The target is a MarR family transcriptional regulator from Lachnospiraceae: MKERSIRIKMEKDDSLHGKFVQLTHLYYRNTFKILSETGIHPKQIPLLILLDKRDGMSQKEISEELHISAPTVAVSMKRMEKAGIIERRNDEHDQRMVRIYLTAQGKEMIEKSRKCVEENEKMVFSGFSESEMCLMKRFFDQMIKNLGGDDKHHCCM

The starting design is a 63-residue minibinder with three helices: SYYSPIENVEFGATAAYLYYTAAPRRIPVEDALRKFAEMVEAIREGAKDNPEALKLFDDLFGD

Predicted starting complex, target first:
Amino acid sequence: MKERSIRIKMEKDDSLHGKFVQLTHLYYRNTFKILSETGIHPKQIPLLILLDKRDGMSQKEISEELHISAPTVAVSMKRMEKAGIIERRNDEHDQRMVRIYLTAQGKEMIEKSRKCVEENEKMVFSGFSESEMCLMKRFFDQMIKNLGGDDKHHCCM
Amino acid sequence: SYYSPIENVEFGATAAYLYYTAAPRRIPVEDALRKFAEMVEAIREGAKDNPEALKLFDDLFGD
């Protein structure tokens, strides 16, 4: 008799939580597929981050910045050099110093990957008017703030 | 819990990659590398008790 007050079971139909879970699952699955097709291997990403910002680093500097052993860096660089993504050049002032550079092919691969991700994001957010996109950004900003991700400095006052 | 152990590794790798595509343009390289390392460690921790997930992790991020 007493449990009749709980008459409506919490059935999962079109709840915001359910849609959020489904959206994130589909987004990451689709993006992982695109990532797998770009030719950039995830383990190469730290080296690519460094060389994209600071071309011409020595192997020792790379090892220190990434906190990886020198043998590990050497193996990764040998693979990437064979793939044509990086090249080695002797330093102009010290011929014993070898510096590592992205090749034109390496830079092109990175840019193509960025464009593929951007095109995927454009597809995900397609079908909205400009005003709907603006509102959606405001909704996302509020949810980020609710979770403690506030980028505005006035929130700390 | 919504994702299998394999999916957790794949989706973690995707999140780390998305940081790579955005981070060099918007934050210092040191911060991008630190965040990437933190994400990779979280993925490893989540995969450590599932041999298939750990193998996938090693294939994607291992030496």

The site is mostly helical. The binder's first helix runs past target His25, Tyr28 and Phe32 toward Arg114, its second covers the nonpolar Ile45, Pro46 and Ile49, and its third meets the target from His41 to Lys43. All structures and changes in binding described here are computed, and none has been checked by experiment. Each step makes swaps in the working design, the best binder so far.

Step 1, Glu7Ser + Glu10Trp + Val29Tyr, ranks far lower than the start. Binder Glu10 lay against target Phe32, and Val29 against target Lys53. Large rings may crowd those spots, but the variant cannot be placed reliably, so its contacts are unknown.

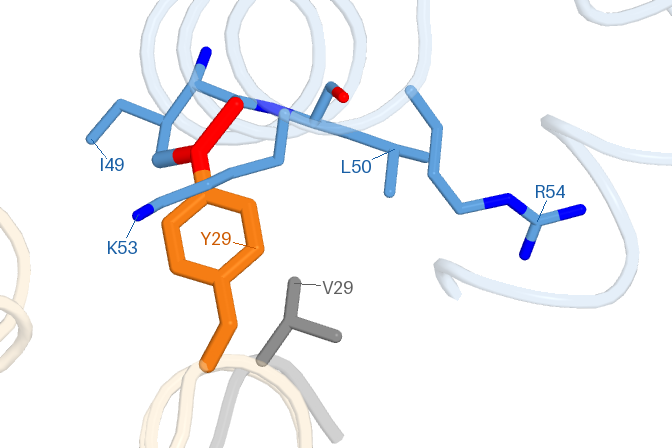
Val29Tyr near target Leu50, Lys53 and Arg54, with the old side chain gray, the new one orange and target residues blue. Dashes in these pictures mark polar contacts in a single prediction; the description keeps to bonds found in a majority of the models.

Step 2, Tyr17Gln + Thr21Leu, ranks higher and becomes the working design. On the first helix, Gln17 gives up tyrosine's hydrogen bond to target Ser113 for one to the backbone of target Ile40, while staying against Leu35 and Ile45. Binder Leu21 now rests on Ser113 and makes a backbone hydrogen bond to target Arg114. Leucine may fill space the ring vacated, though neither swap is tested alone.

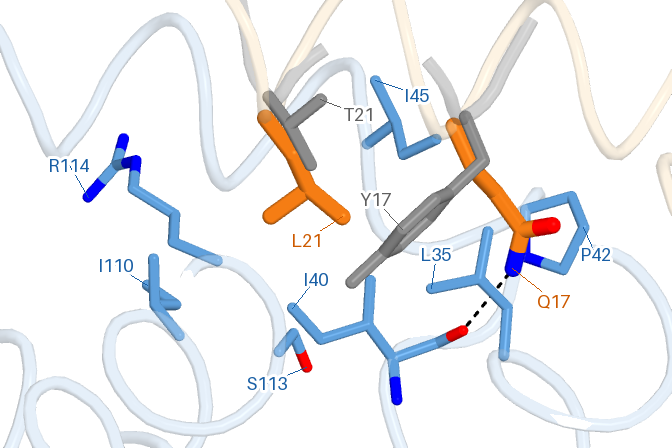
Tyr17Gln + Thr21Leu among target Leu35, Ile40, Ile45, Ser113 and Arg114.

In step 3, Phe11Leu + Ala32Val is computed to be unfavorable. Binder Phe11 spanned target His25, Tyr28 and Arg29, whereas leucine reaches only Tyr28. On the second helix, Val32 touches target Ile49 just as alanine did. Hydrogen bonds from binder Tyr3, Glu7 and Gln17 also disappear, so the cost may be spread across the interface.

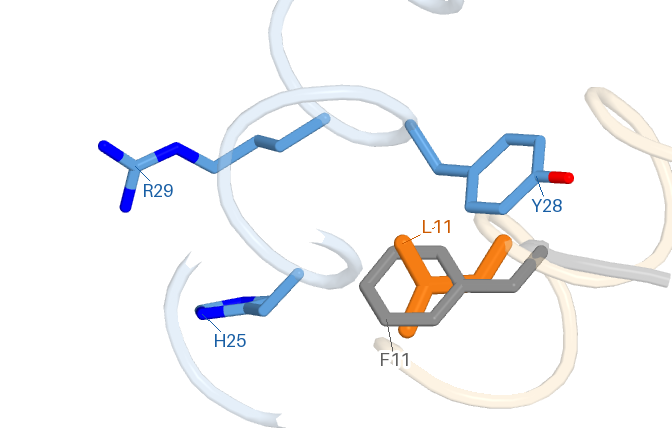
Phe11Leu beside target His25, Tyr28 and Arg29.

Step 4 brings Glu7Thr + Gln17Ile + Leu60Asp, which is far inferior by the score and yields no trustworthy complex. Isoleucine cannot make Gln17's side-chain hydrogen bond, and threonine cannot keep Glu7's salt bridge to target Arg7. Aspartate puts a charge where leucine sat on target Pro42. Any of these could contribute.

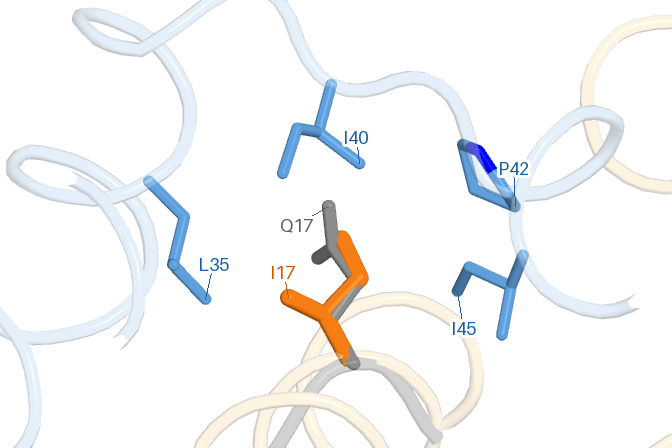
Gln17Ile with target Leu35, Ile40, Pro42 and Ile45.

Glu7Phe + Thr14Val, step 5, ranks much lower, with no dependable placement. Phenylalanine cannot supply Glu7's polar links to target Arg7 and His25. Valine is close to threonine in size but removes a hydroxyl beside target Tyr28 and Thr31. The two effects cannot be separated.

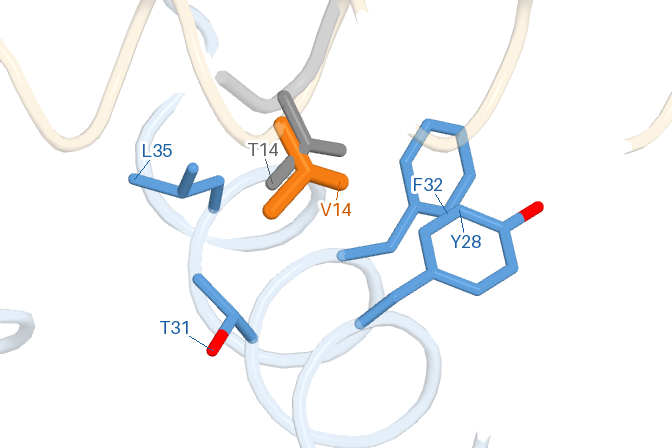
Thr14Val next to target Tyr28, Thr31 and Phe32.

At step 6, Glu10Arg + Phe36Met is computed to be strongly unfavorable, and the binding geometry is uncertain. The first swap reverses a charge beside target Phe32. The second replaces a rigid ring on target Ile45 and Pro46 with a flexible chain, which may cover that nonpolar patch less well.

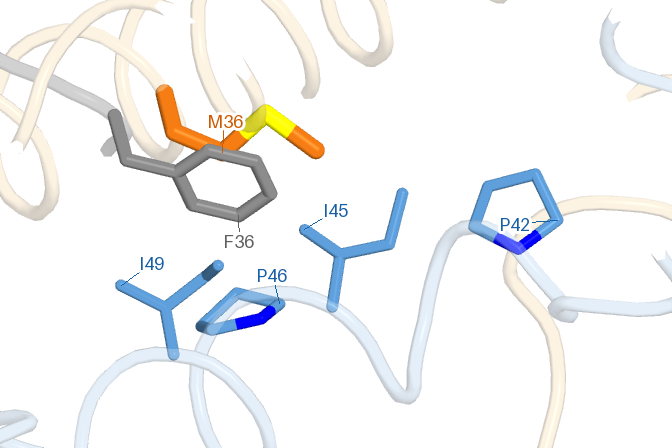
Phe36Met near target Pro42, Ile45, Pro46 and Ile49.

Step 7, Phe11Ala + Phe36Tyr, is inferior by the score. Binder Ala11 retains only the contact with target Tyr28. Tyr36 stays on target Ile45 and Pro46 and adds a hydrogen bond to the Pro42 backbone, while binder Tyr20 loses its bond to target Asp52. An added hydrogen bond is no guarantee of a net gain.

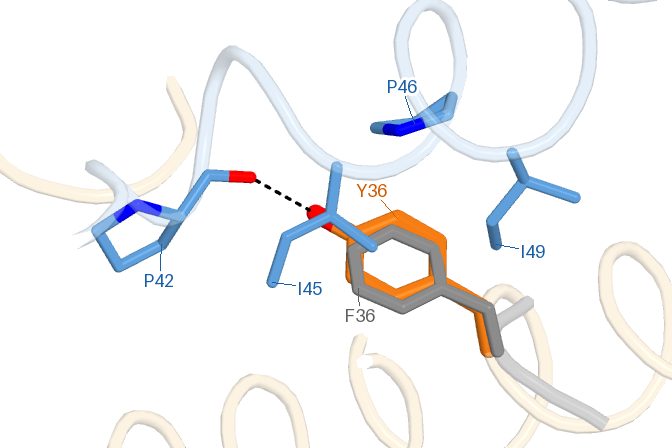
Phe36Tyr beside target Pro42, Ile45 and Pro46.

Step 8, Phe11Ala + Thr14Gly + Ala37Arg, ranks far higher, and all three swaps are carried forward. Ala11 now sits against target His25, and Gly14 only grazes target Tyr28, Thr31 and Phe32. On the second helix, Arg37 hydrogen-bonds to the backbone of target Glu65, where alanine had no lasting contact. Binder Glu7 and Glu10 both gain salt bridges to target Arg29, although binder Tyr2 lets go of target His17 and Val21.

Smaller side chains may let the first helix settle so that its acids reach Arg29. Phe11Ala also featured in the lower-ranked step 7, so the accompanying swaps evidently matter, but no single one can take the credit.

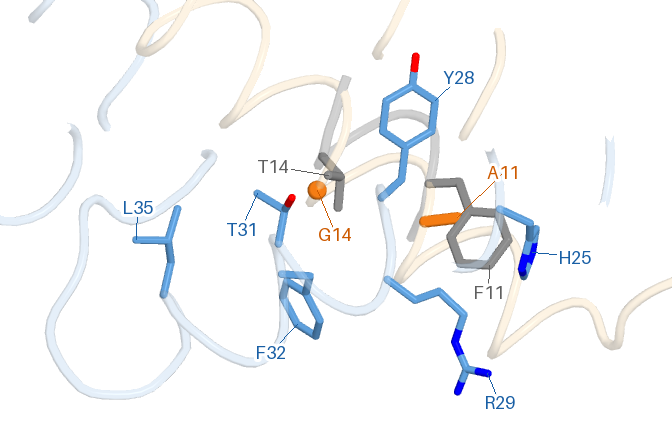
Phe11Ala + Thr14Gly facing target His25, Tyr28, Arg29, Thr31 and Phe32.

In step 9, Tyr3Leu + Leu21Asp ranks far lower than the new working design and cannot be positioned with confidence. Binder Leu21 was nestled among target Ile40, Ser113, Arg114 and Val117, and burying a carboxylate in that partly greasy pocket is probably costly. The other swap removes a ring that leaned on target His25.

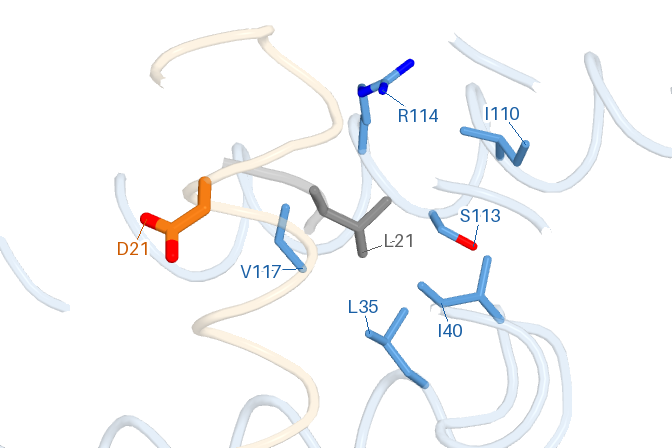
Leu21Asp, laid onto the earlier design's pose, near target Ile40, Ser113, Arg114 and Val117.

Step 10, Ala11Lys + Phe36Leu + Leu60Phe, is markedly inferior by the score. Lysine brings length and charge beside target His25, leucine offers less surface to target Ile45 and Pro46, and phenylalanine adds bulk at target Phe32 and Pro42. A poor fit is plausible, but there is no reliable structure to confirm it.

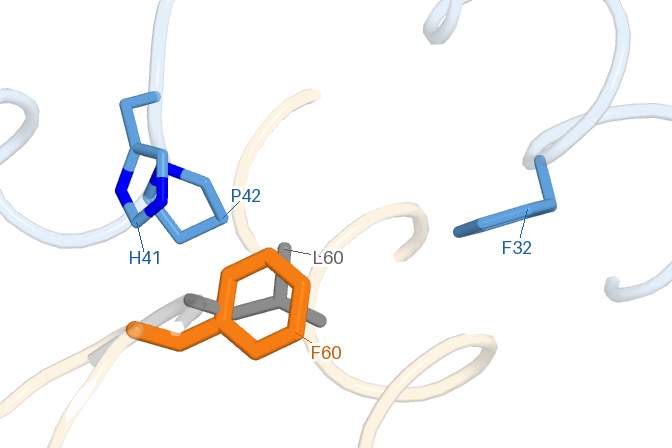
Leu60Phe with target Phe32, His41 and Pro42.

Glu10Ser + Ala16Glu + Tyr20Phe, step 11, is computed to be highly unfavorable, leaving the binder's placement unresolved. Serine cannot preserve the salt bridge to target Arg29, and Glu16 introduces a charge near the nonpolar target Ile45. Phe20 lacks the hydroxyl that bonded to target Asp52, though this step cannot show whether that bond matters.

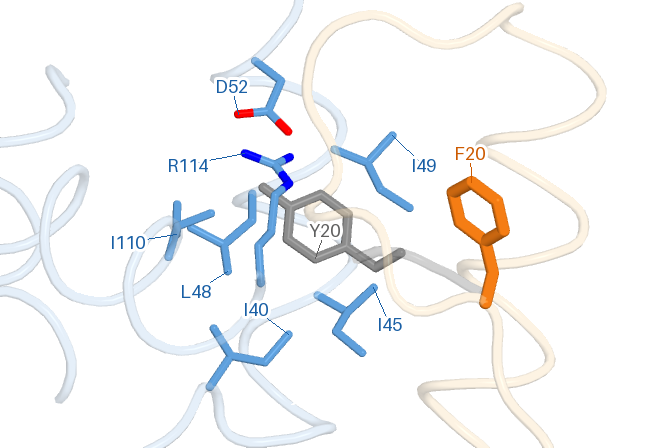
Tyr20Phe, overlaid on the earlier design's pose, among target Ile45, Leu48, Ile49 and Asp52.

With step 12, Ser1Val + Arg25Met + Leu60Val, the design ranks much lower. Val1 picks up target Val21, and Val60 keeps leucine's partners, but Met25 loses the backbone hydrogen bond to target Lys53. The whole binder shifts, and its Glu10 loses the salt bridge to target Arg29. That movement may outweigh any relief from removing a positive charge near target Arg114.

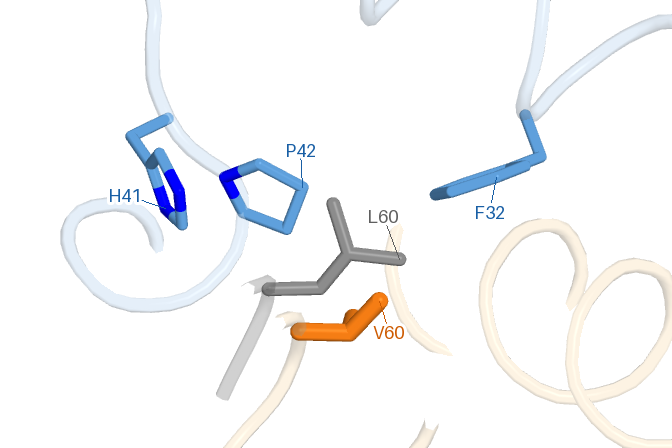
Leu60Val beside target Phe32, His41 and Pro42.

Step 13, Gln17Met + Tyr20Leu, ranks about level, so the working design stays. Met17 trades the hydrogen bond to target Ile40 for contact with Ile45. Leu20 gives up target Asp52 and lies on Ile45, Pro46 and Ile49. Nonpolar packing seems able to stand in for these hydrogen bonds.

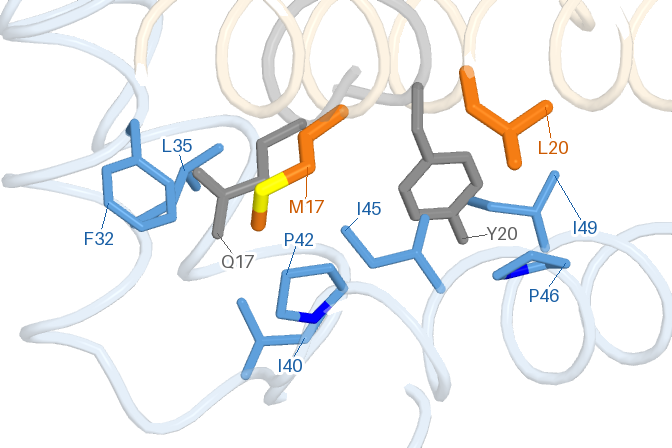
Gln17Met + Tyr20Leu near target Leu35, Pro42, Ile45, Pro46 and Ile49.

At step 14, Glu10Leu + Ala11Glu is far inferior by the score. Leu10 touches target Arg29 and Phe32 but cannot form a salt bridge. Glu11 hydrogen-bonds to target His25 and reaches Tyr28, yet binder Gln17 and Tyr20 lose hydrogen bonds farther along the helix. Moving the acid by one residue apparently does not replace its pairing with Arg29.

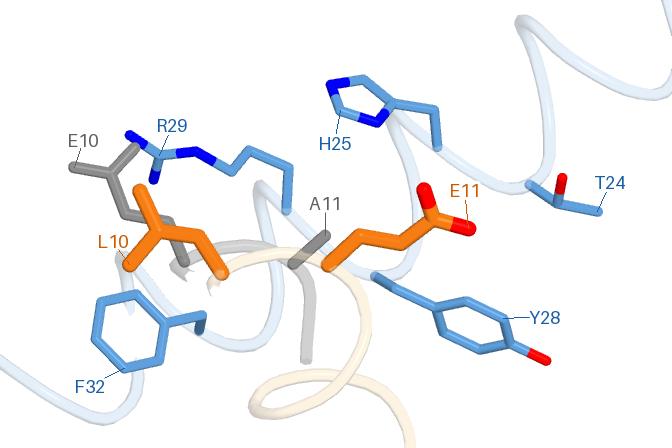
Glu10Leu + Ala11Glu facing target His25, Tyr28, Arg29 and Phe32.

Step 15, Glu7Trp + Ala15Leu, is computed to be very unfavorable. Trp7 lies against target Leu26 and Arg29 at the expense of a salt bridge, while Leu15 meets target Tyr28 as alanine did. Binder Gln17 and Tyr20 both lose contacts, suggesting that the extra bulk disturbs how the first helix sits.

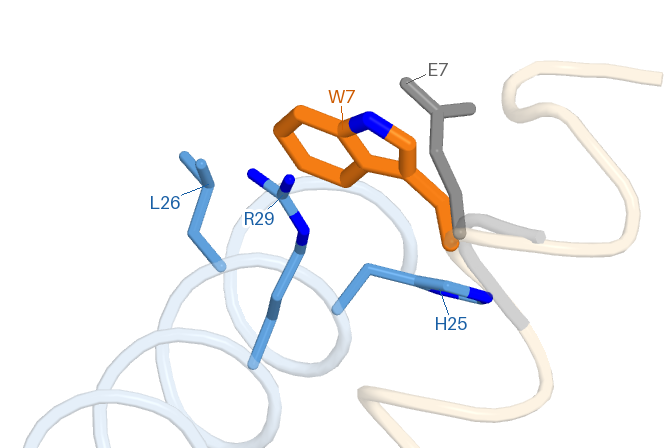
Glu7Trp next to target His25, Leu26 and Arg29.

Step 16, Tyr20Leu + Ala22Thr, is superior by the score and becomes the working design. Leu20 again leaves target Asp52 and covers Ile45, Pro46 and Ile49, a natural match for a branched hydrocarbon. Binder position 22 has no steady target contact before or after. Elsewhere, binder Tyr2 gains target Asp13 and Val21, while Gln17 exchanges its bond to target Ile40 for contact with Ile45.

Since Leu20 also appeared in the level step 13, the difference presumably lies in keeping Gln17, adding Thr22, or both. The contacts do not settle which.

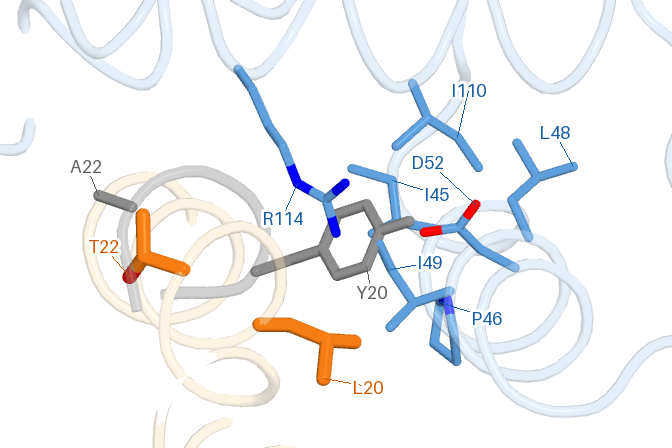
Tyr20Leu + Ala22Thr with target Ile45, Pro46, Ile49 and Asp52.

In step 17, Lys55Glu + Phe57Tyr leaves the ranking essentially unchanged and is not kept. Neither of these third-helix positions engages the target with the old or new side chain, which may be why even a charge reversal is tolerated.

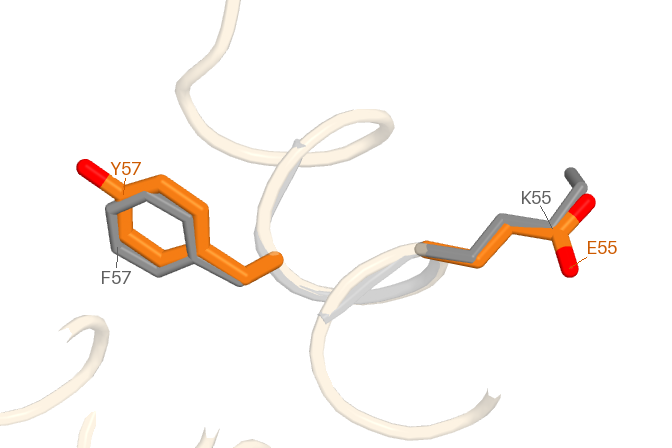
Lys55Glu + Phe57Tyr, with no target residue close enough to be drawn.

Step 18, Glu30Leu + Arg37Val, ranks far lower and gives no credible complex. Binder Glu30 formed a salt bridge with target Arg54, despite the like charge of target Glu65 nearby, and Arg37 rested on target His67. Leucine cannot pair with a charge and valine has little reach, so the second helix may lose both attachments.

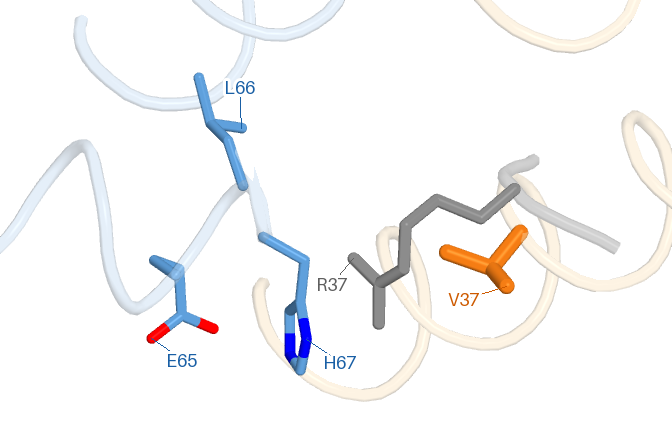
Arg37Val, laid onto the earlier design's pose, near target Glu65, Leu66 and His67.

The best design overall comes from step 16 and ranks far higher than the start. It carries Phe11Ala + Thr14Gly + Tyr17Gln + Tyr20Leu + Thr21Leu + Ala22Thr + Ala37Arg, and its interface is predicted with confidence.

Its sequence is: SYYSPIENVEAGAGAAQLYLLTAPRRIPVEDALRKFREMVEAIREGAKDNPEALKLFDDLFGD

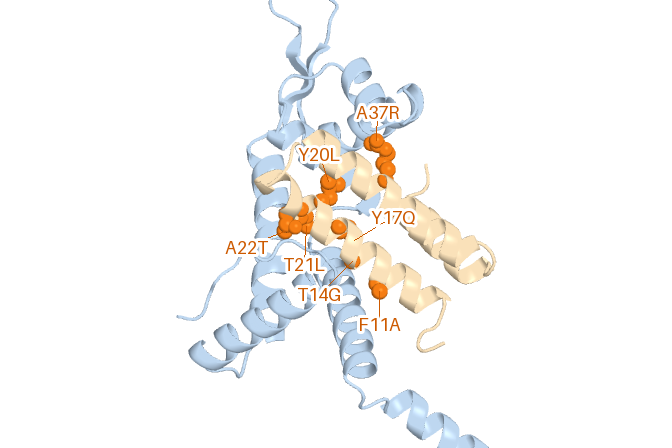
The final complex, with the target pale blue, the binder pale orange and side chains that differ from the start as orange spheres.

For this target, the predictions favor a first helix with glutamates at binder positions 7 and 10 to pair with target Arg29, and small residues at 11, 14 and 15 facing the stretch from target His25 to Phe32. Farther along, they favor Gln17 against target Leu35, Pro42 and Ile45, Leu20 on the patch around target Pro46, and Leu21 beside target Ser113 and Arg114.

On the second helix, the favored arrangement has nonpolar Val29, Leu33 and Phe36 over the surface around target Pro46 and Leu50, with Glu30 paired to target Arg54 and the long Arg37 reaching target His67. On the third, Leu60 fits against target Phe32 and Pro42 while its backbone bonds to Lys43.

The predictions argue against removing the acids at binder positions 7, 10 and 30, putting charge at 16, 21 or 60, enlarging Ala11 or Ala15, and replacing Phe36 or Leu60. Because every swap was tried alongside others, these preferences are firmer as a pattern than for any single residue.